Side chains at a nanobody interface with a chagasin-domain protein

A tryptophan on a loop is the most distinctive residue of this site on the proteinase inhibitor I42 chagasin domain-containing protein from Niabella. The site also includes two strands, a glycine-rich loop and a loop carrying glutamates and an arginine.

Target sequence: MEKKITLQIGETVQLQLESLGGAGYSWVIAQNDEQVTGVKLSGTEREPRKNEPVGGSSVTNVSVIGTGKGVSSIKLEQKRIWETDKEPLKTVVIEATVV

Starting nanobody: EVQLVESGGGLVQPGGSLRLSCAASGFTFSDYWMHWVRQAPGKGLEWIGRISRLGYTLYAPSLKSLVTISRDNSKNTLYLQMNSLRAEDTATYYCVREPPGTVNHADPHWGQGTTVTVSS

Modelled complex:
């Protein structure tokens, strides 16, 4: 999946990615030009709601902040952090233009 | 230096209970999500569960009724409570720090492991 965003220096854009619970997958930063964008991934910090499926519904928050003019191709990968020799389950590319 | 040191392993009878500890140092423990992972002799790695910074847990479905993960951020310590232990729970148990969410290509940090043997 690819997403495109445009932001000014100092502006933050937030996105949410679906987390896959009970199987141990996490989102990690595979690529980012830190001279152009800052990226922060954080997991859901809430109790599951009463009617949520067990182990199935959580989100990973992605914060992208513009730090310098240019374009950053941000690549995020959903993988099990202990399986370094396997392909990621999902990949998200964010093309961020900072003006 | 980041260090994770597991303890509390040993020999236990089937049906017994055991609490493992993981002492963390060299980083701000309260900023990190933590995992427990185990490896039975001759088997691959098996994820047990994880705990968020605020203490919210998620478990492998097959283990959910048997384990409880907790943390005490004031003591920089992660815990794994295991109940109704079975021979198949014999394994080396590792605590694992999730990579920082701000760093490209960050690797997880692993403890040395503590061995649990469930003998019948």
């Amino acid at each position: 999946m690819e997403k495109k965003i445009t932001l000014q220096i100092g502006e933050t854009v937030q996105l949410q990615l679906e987390s896959l619970g009970g199987a141990g997958y996490s989102w990690v930063i595979a690529q980012n030009d830190e001279q152009v964008t800052g990226v922060k991934l954080s997991g859901t910090e809430r109790e599951p709601r009463k009617n949520e499926p067990v182990g199935g519904s959580s989100v990973t928050n992605v914060s992208v902040i513009g730090t310098g003019k240019g374009v950053s191709s941000i690549k995020l990968e959903q993988k099990r952090i202990w399986e370094t020799d396997k392909e990621p389950l999902k990949t998200v590319v964010i093309e961020a233009t900072v003006v | 230096e980041v260090q994770l040191v597991e303890s509390g392993g040993g020999l236990v009878q089937p049906g017994g209970s055991l609490r493992l500890s993981c002492a963390a140092s060299g980083f701000t423990f309260s900023d990190y999500w933590m995992h427990w992972v185990r490896q039975a002799p001759g088997k691959g790695l098996e994820w047990i569960g994880r705990i968020s910074r605020l203490g919210y847990t998620l478990y492998a479905p097959s283990l959910k009724s048997l384990v409880t993960i907790s943390r005490d951020n004031s003591k920089n310590t992660l815990y794994l409570q295991m109940n109704s232990l079975r021979a198949e729970d014999t394994a080396t148990y590792y605590c694992v720090r999730e990579p920082p969410g701000t760093v490209n290509h960050a690797d997880p940090h692993w403890g040395q492991g503590t061995t649990v043997t469930v003998s019948s």

All structures and binding effects described here came from computation, not measurement.

At the start, the nanobody's framework residues Val37, Leu45, Trp47 and Trp110 surrounded target Trp82. CDR1 and CDR2 converged on target Glu45, while CDR3 formed backbone hydrogen bonds with target Ile29 and Leu41. Each design made swaps in the baseline, meaning the best nanobody so far, and was compared with it.

The first design made the CDR2 swap Leu58Asp, where leucine had rested on target Gly21 and Gly22. Predicted affinity rose. The aspartate touched only Gly21, so contacts did not explain the gain, though an acid may suit the neighborhood of target Arg46. This became the baseline.

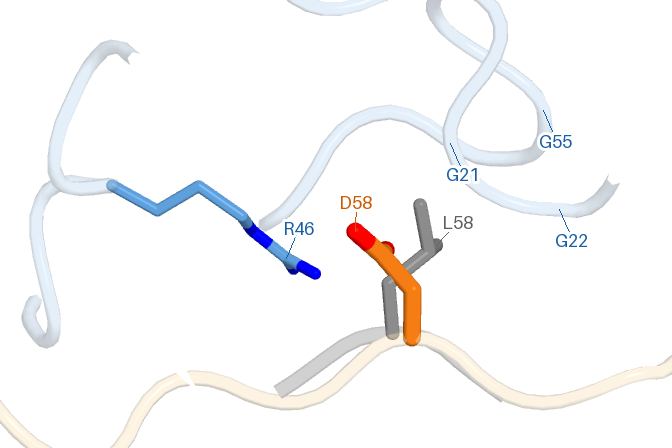
Leu58Asp near target Gly21, Gly22 and Arg46, with the old side chain gray, the new one orange and target residues blue. Here and below, any dashes link polar atoms that lie close in one sampled model; a bond that most other predictions lack is treated as absent in the text.

Ser52Tyr + Asn104Val replaced a CDR2 serine hydrogen-bonded to target Glu45 and a CDR3 asparagine bonded to the backbone of target Asn32. For this variant, modelled binding improved. The tyrosine lay against target Arg46, the valine met target Ile29, Gln31, Asn32 and Glu34, and binder Arg50 gained a hydrogen bond to target Ser26. Broader packing perhaps outweighed the lost bonds, though neither swap was tested alone. Both were carried forward.

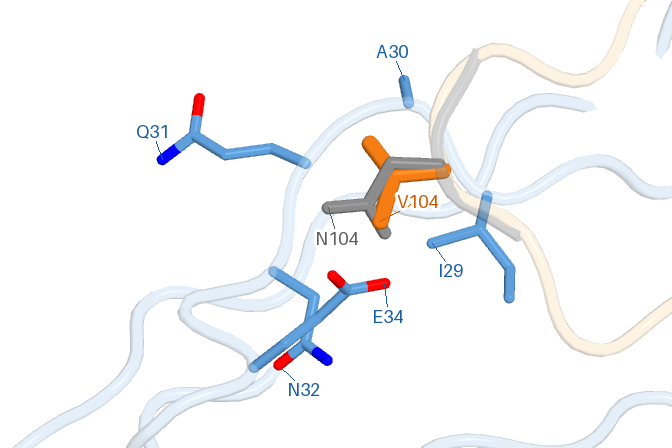
Asn104Val beside target Ile29, Gln31, Asn32 and Glu34.

Asp58Leu + Glu98Pro exchanged two acids. The aspartate by now bonded to the backbone of target Gly22 and formed a salt bridge with target Arg46, while the CDR3 glutamate hydrogen-bonded to target Ser26. Applied to the baseline, the pair strongly disfavored predicted binding. Leucine met target Gly21 and Val54, and proline only grazed target Ile81. Lost polar bonds, including the one from binder Arg50 to Ser26, were the likely cost.

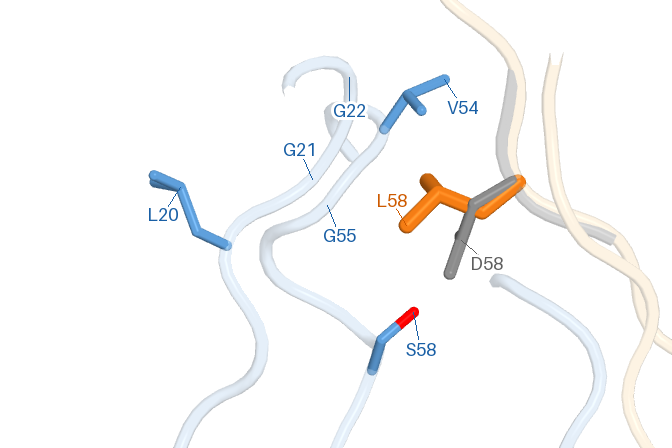
Asp58Leu near target Gly21, Gly22 and Val54, with the old binder laid onto the new pose.

Tyr52Trp + Leu54Tyr enlarged CDR2 residues that touched target Arg46 and Glu45, respectively. Computed affinity held about steady, and the baseline stayed. Tryptophan met target Glu45 and Gly56, and tyrosine spanned target Glu45 through Pro48. Binder Tyr56, however, lost target Glu47 and Pro48, suggesting that contact was mostly redistributed.

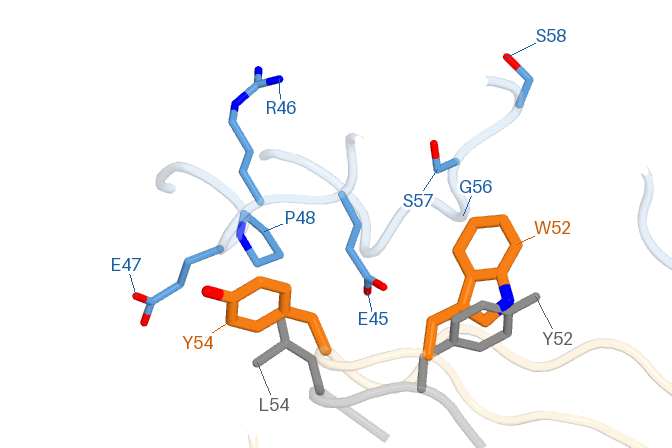
Tyr52Trp + Leu54Tyr beside target Glu45 through Pro48 and Gly56.

Arg50Gly removed a CDR2 side chain that hydrogen-bonded to target Ser26 and the backbones of target Gly21 and Tyr25. Binding was predicted to deteriorate. Glycine made no lasting contact, implying that arginine's reach and multiple hydrogen-bond donors suited this loop.

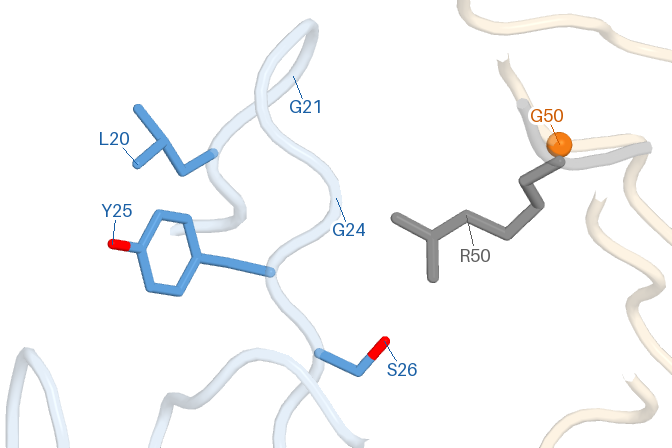
Arg50Gly near target Gly21, Tyr25 and Ser26.

Glu98Arg + Pro99Asn changed the CDR3 residues that bonded to target Ser26 and leaned on target Ile81. The pair heavily disfavored modelled binding. No reliable pose emerged, leaving the cause uncertain, although charge reversal and a less rigid loop were both plausible.

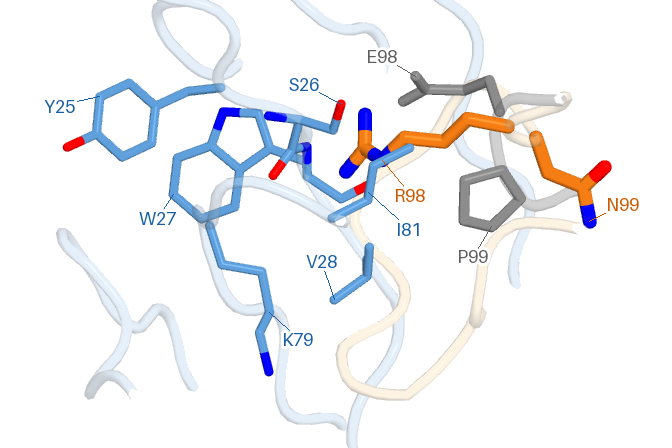
Glu98Arg + Pro99Asn laid onto the earlier pose, near target Ser26 and Ile81.

Tyr59His altered a CDR2 residue that only brushed target Gly22. Expected affinity stayed about level. Histidine was equally peripheral, which probably explained the indifference, and it was not kept.

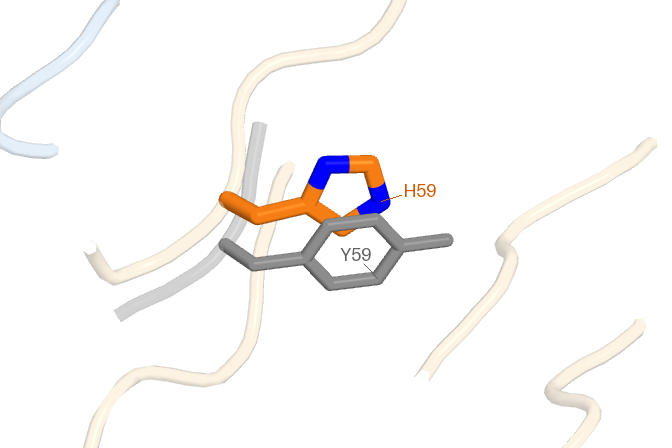
Tyr59His, with no target residue close enough to draw.

Val103Trp enlarged a CDR3 residue that scarcely reached target Ile29. Predicted binding persisted essentially unchanged. Tryptophan made no more contact than valine, so its bulk apparently went unused, and valine stayed.

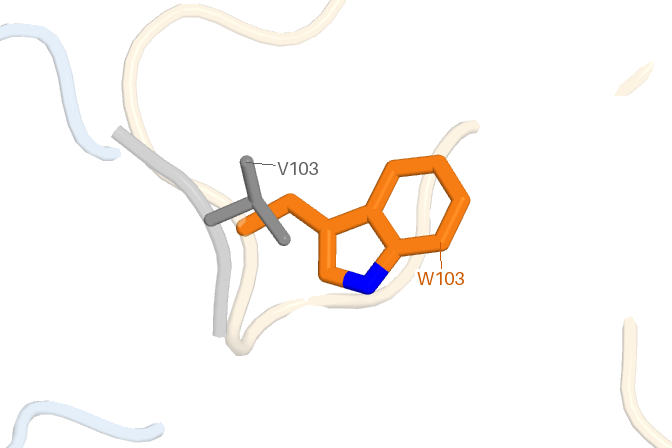
Val103Trp, with no target residue within drawing range.

Arg50Pro + Tyr56Leu replaced the arginine bonded to target Gly21, Tyr25 and Ser26, and a CDR2 tyrosine lying along target Arg46, Glu47 and Pro48. Together they sharply disfavored computed binding. The nanobody could not be placed with confidence. Proline cannot supply arginine's hydrogen bonds and might have distorted the backbone, but the leucine could also have contributed.

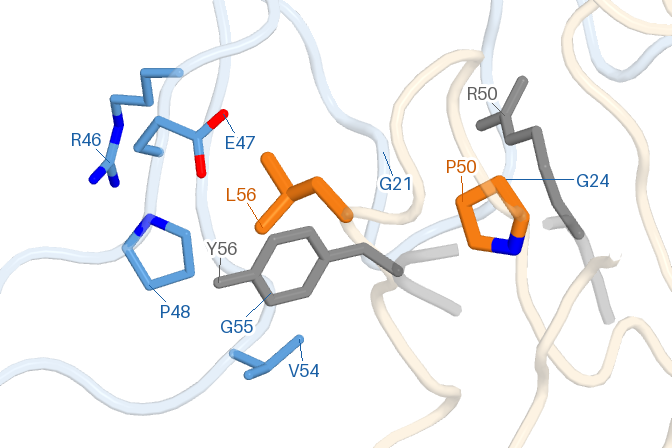
Arg50Pro + Tyr56Leu near target Gly21, Gly24 and Arg46 through Pro48.

Asp58Glu lengthened the acid that engaged target Gly22 and Arg46. Predicted affinity hardly moved, and aspartate was retained. Glutamate touched target Gly21 and hydrogen-bonded to target Ser58, suggesting that either acid could find a polar partner here.

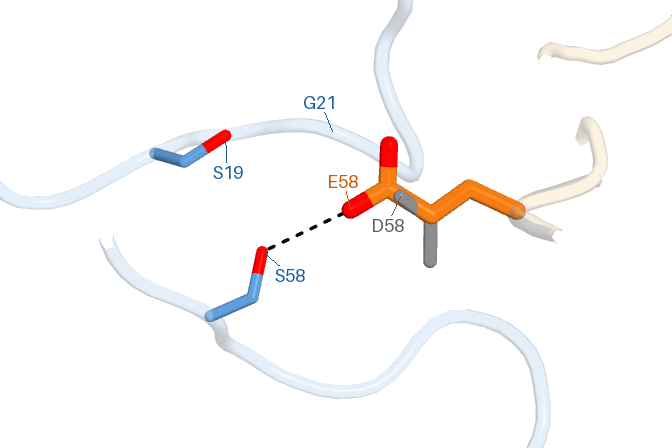
Asp58Glu near target Ser19, Gly21 and Ser58, with the old binder laid onto the new pose.

Leu54Thr + Glu98Val replaced a leucine that held target Glu45 by packing and a backbone hydrogen bond, along with the glutamate bonded to target Ser26. Modelled binding deteriorated greatly, with no dependable pose to interpret. Every design lacking binder Glu98 fared far worse, which pointed to that residue, although each carried a second swap.

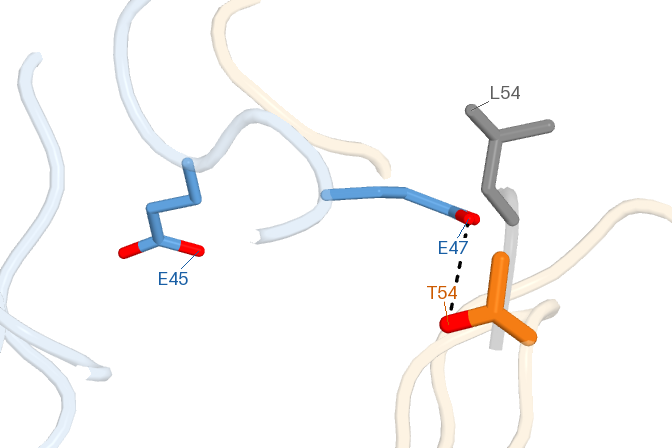
Leu54Thr beside target Glu45 and Glu47.

Tyr56His + Tyr59Phe changed one ring lying along target Arg46 through Pro48 and another skimming target Gly22. The pair was roughly neutral for predicted binding and was not adopted. Histidine kept Pro48 and bonded to the Arg46 backbone, perhaps offsetting lost packing, while phenylalanine remained marginal.

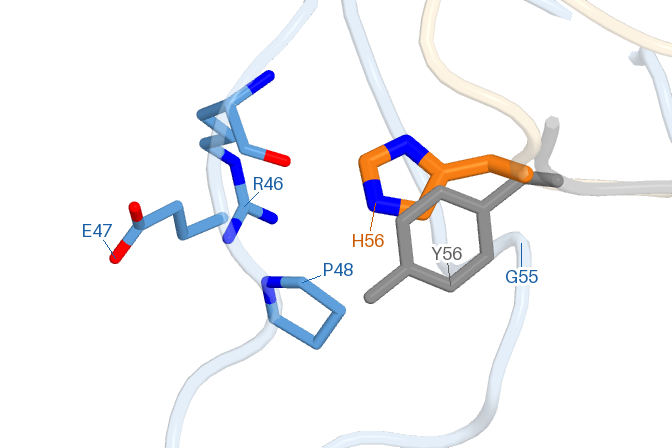
Tyr56His beside target Arg46, Glu47 and Pro48.

Trp33Tyr changed a CDR1 ring that rested on target Gly43. Predicted affinity rose substantially. Tyrosine packed against target Gly43 and Glu45, hydrogen-bonding to both the glycine's backbone and the glutamate, while binder Tyr52 settled onto target Gly43 and Thr44. A smaller ring tipped with a hydroxyl probably fitted this polar stretch better. This became the baseline.

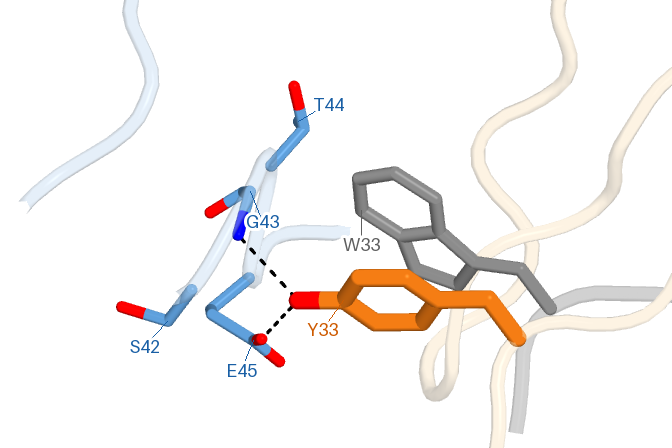
Trp33Tyr beside target Ser42 through Glu45.

Tyr33Lys + Tyr52Trp replaced those two tyrosines, which together covered target Gly43 through Glu45. Computed binding deteriorated severely. Lysine hardly reached Gly43 or Glu45, tryptophan lay on Glu45, and binder Arg53 lost its salt bridge to that glutamate. Since Tyr52Trp had been tolerated in another pairing, losing binder Tyr33 was the likelier cause. A positive charge was apparently no substitute for a well-placed ring.

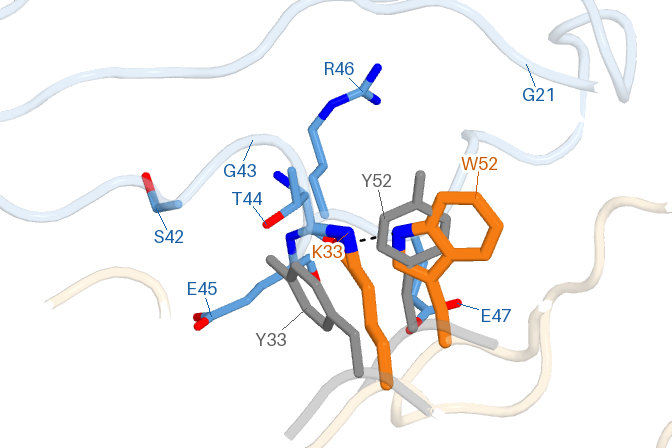
Tyr33Lys + Tyr52Trp near target Gly43, Thr44 and Glu45.

Gly101Trp + His105Phe altered the CDR3 residues paired backbone to backbone with target Leu41 and Ile29. The histidine also bonded to the backbone of target Ala30. These swaps strongly disfavored predicted binding. Both backbone pairings survived and tryptophan added packing on Leu41, but the Ala30 bond vanished, and binder Tyr33 and Tyr52 lost packing on target Gly43. The missing bond, a shift forced by bulk, or both could have been responsible.

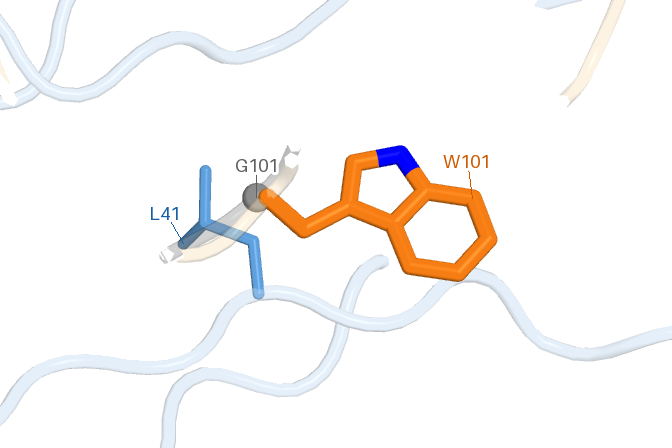
Gly101Trp beside target Leu41.

Leu54Gly + Val103Gly removed a side chain lying along target Glu45 through Glu47 and another that grazed target Ile29. Expected affinity fell. Binder Gly54 made no steady contact, Gly103 stayed peripheral, and binder Tyr52 and Tyr56 lost target Thr44. The leucine's packing was probably missed, though two glycines might also have loosened the loops.

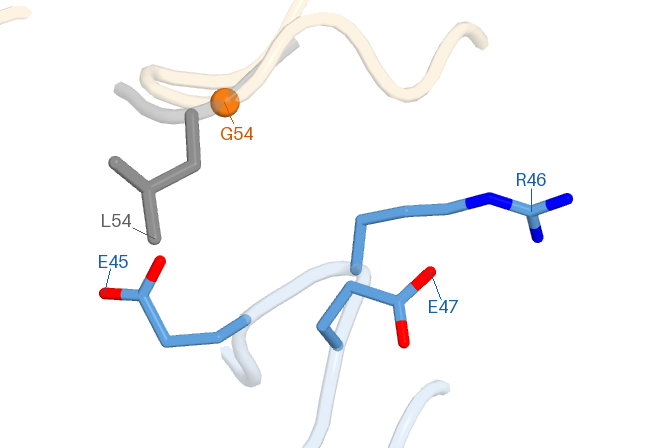
Leu54Gly beside target Glu45, Arg46 and Glu47.

Asp58Ser + Val104Ser changed the acid against target Gly21 and Gly22 and the valine against target Ile29, Gln31 and Asn32. Binding was predicted to weaken. Binder Ser58 barely met the glycines, binder Ser104 lost Asn32, and binder Tyr33 lost packing and its bond to target Glu45. The smaller side chains may have seated the nanobody less snugly, but their effects could not be separated.

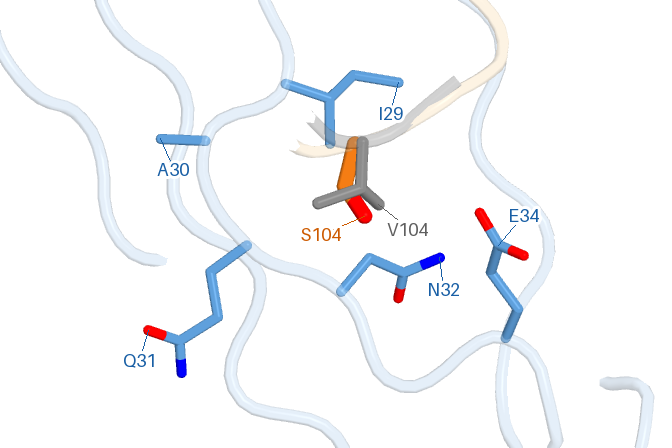
Val104Ser near target Ile29, Gln31 and Asn32.

The best design overall carried Trp33Tyr + Ser52Tyr + Leu58Asp + Asn104Val. Its interface was confidently modelled, and its predicted binding was far better than that of the starting nanobody.

Final nanobody: EVQLVESGGGLVQPGGSLRLSCAASGFTFSDYYMHWVRQAPGKGLEWIGRIYRLGYTDYAPSLKSLVTISRDNSKNTLYLQMNSLRAEDTATYYCVREPPGTVVHADPHWGQGTTVTVSS

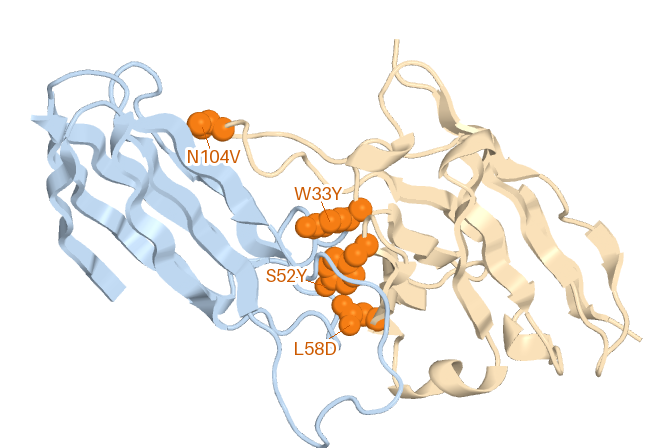
The final complex, with the target pale blue, the binder pale orange and side chains that differ from the start as orange spheres.

The predictions favored a binder that met the target's Gly43 to Glu47 loop with tyrosine at position 33, supported by an aromatic ring at 52, a substantial side chain at 54, tyrosine or histidine at 56, and the salt bridge from Arg53. Facing target Gly21 through Ser26, they favored arginine at 50, an acid at 58 and probably glutamate at 98. Along the target's strands, the best binder used Gly101, Val104 and His105, although these were varied only in paired swaps. Its Leu45, Trp47 and Trp110 enclosed target Trp82 and were never varied.

Binder positions 59 and 103 tolerated change without predicted benefit. The predictions argued against stripping the side chain from 50, and against combinations that replaced Glu98, put lysine at 33, shrank 54 or 104, or added bulk at 101 while removing the hydrogen-bonding side chain at 105.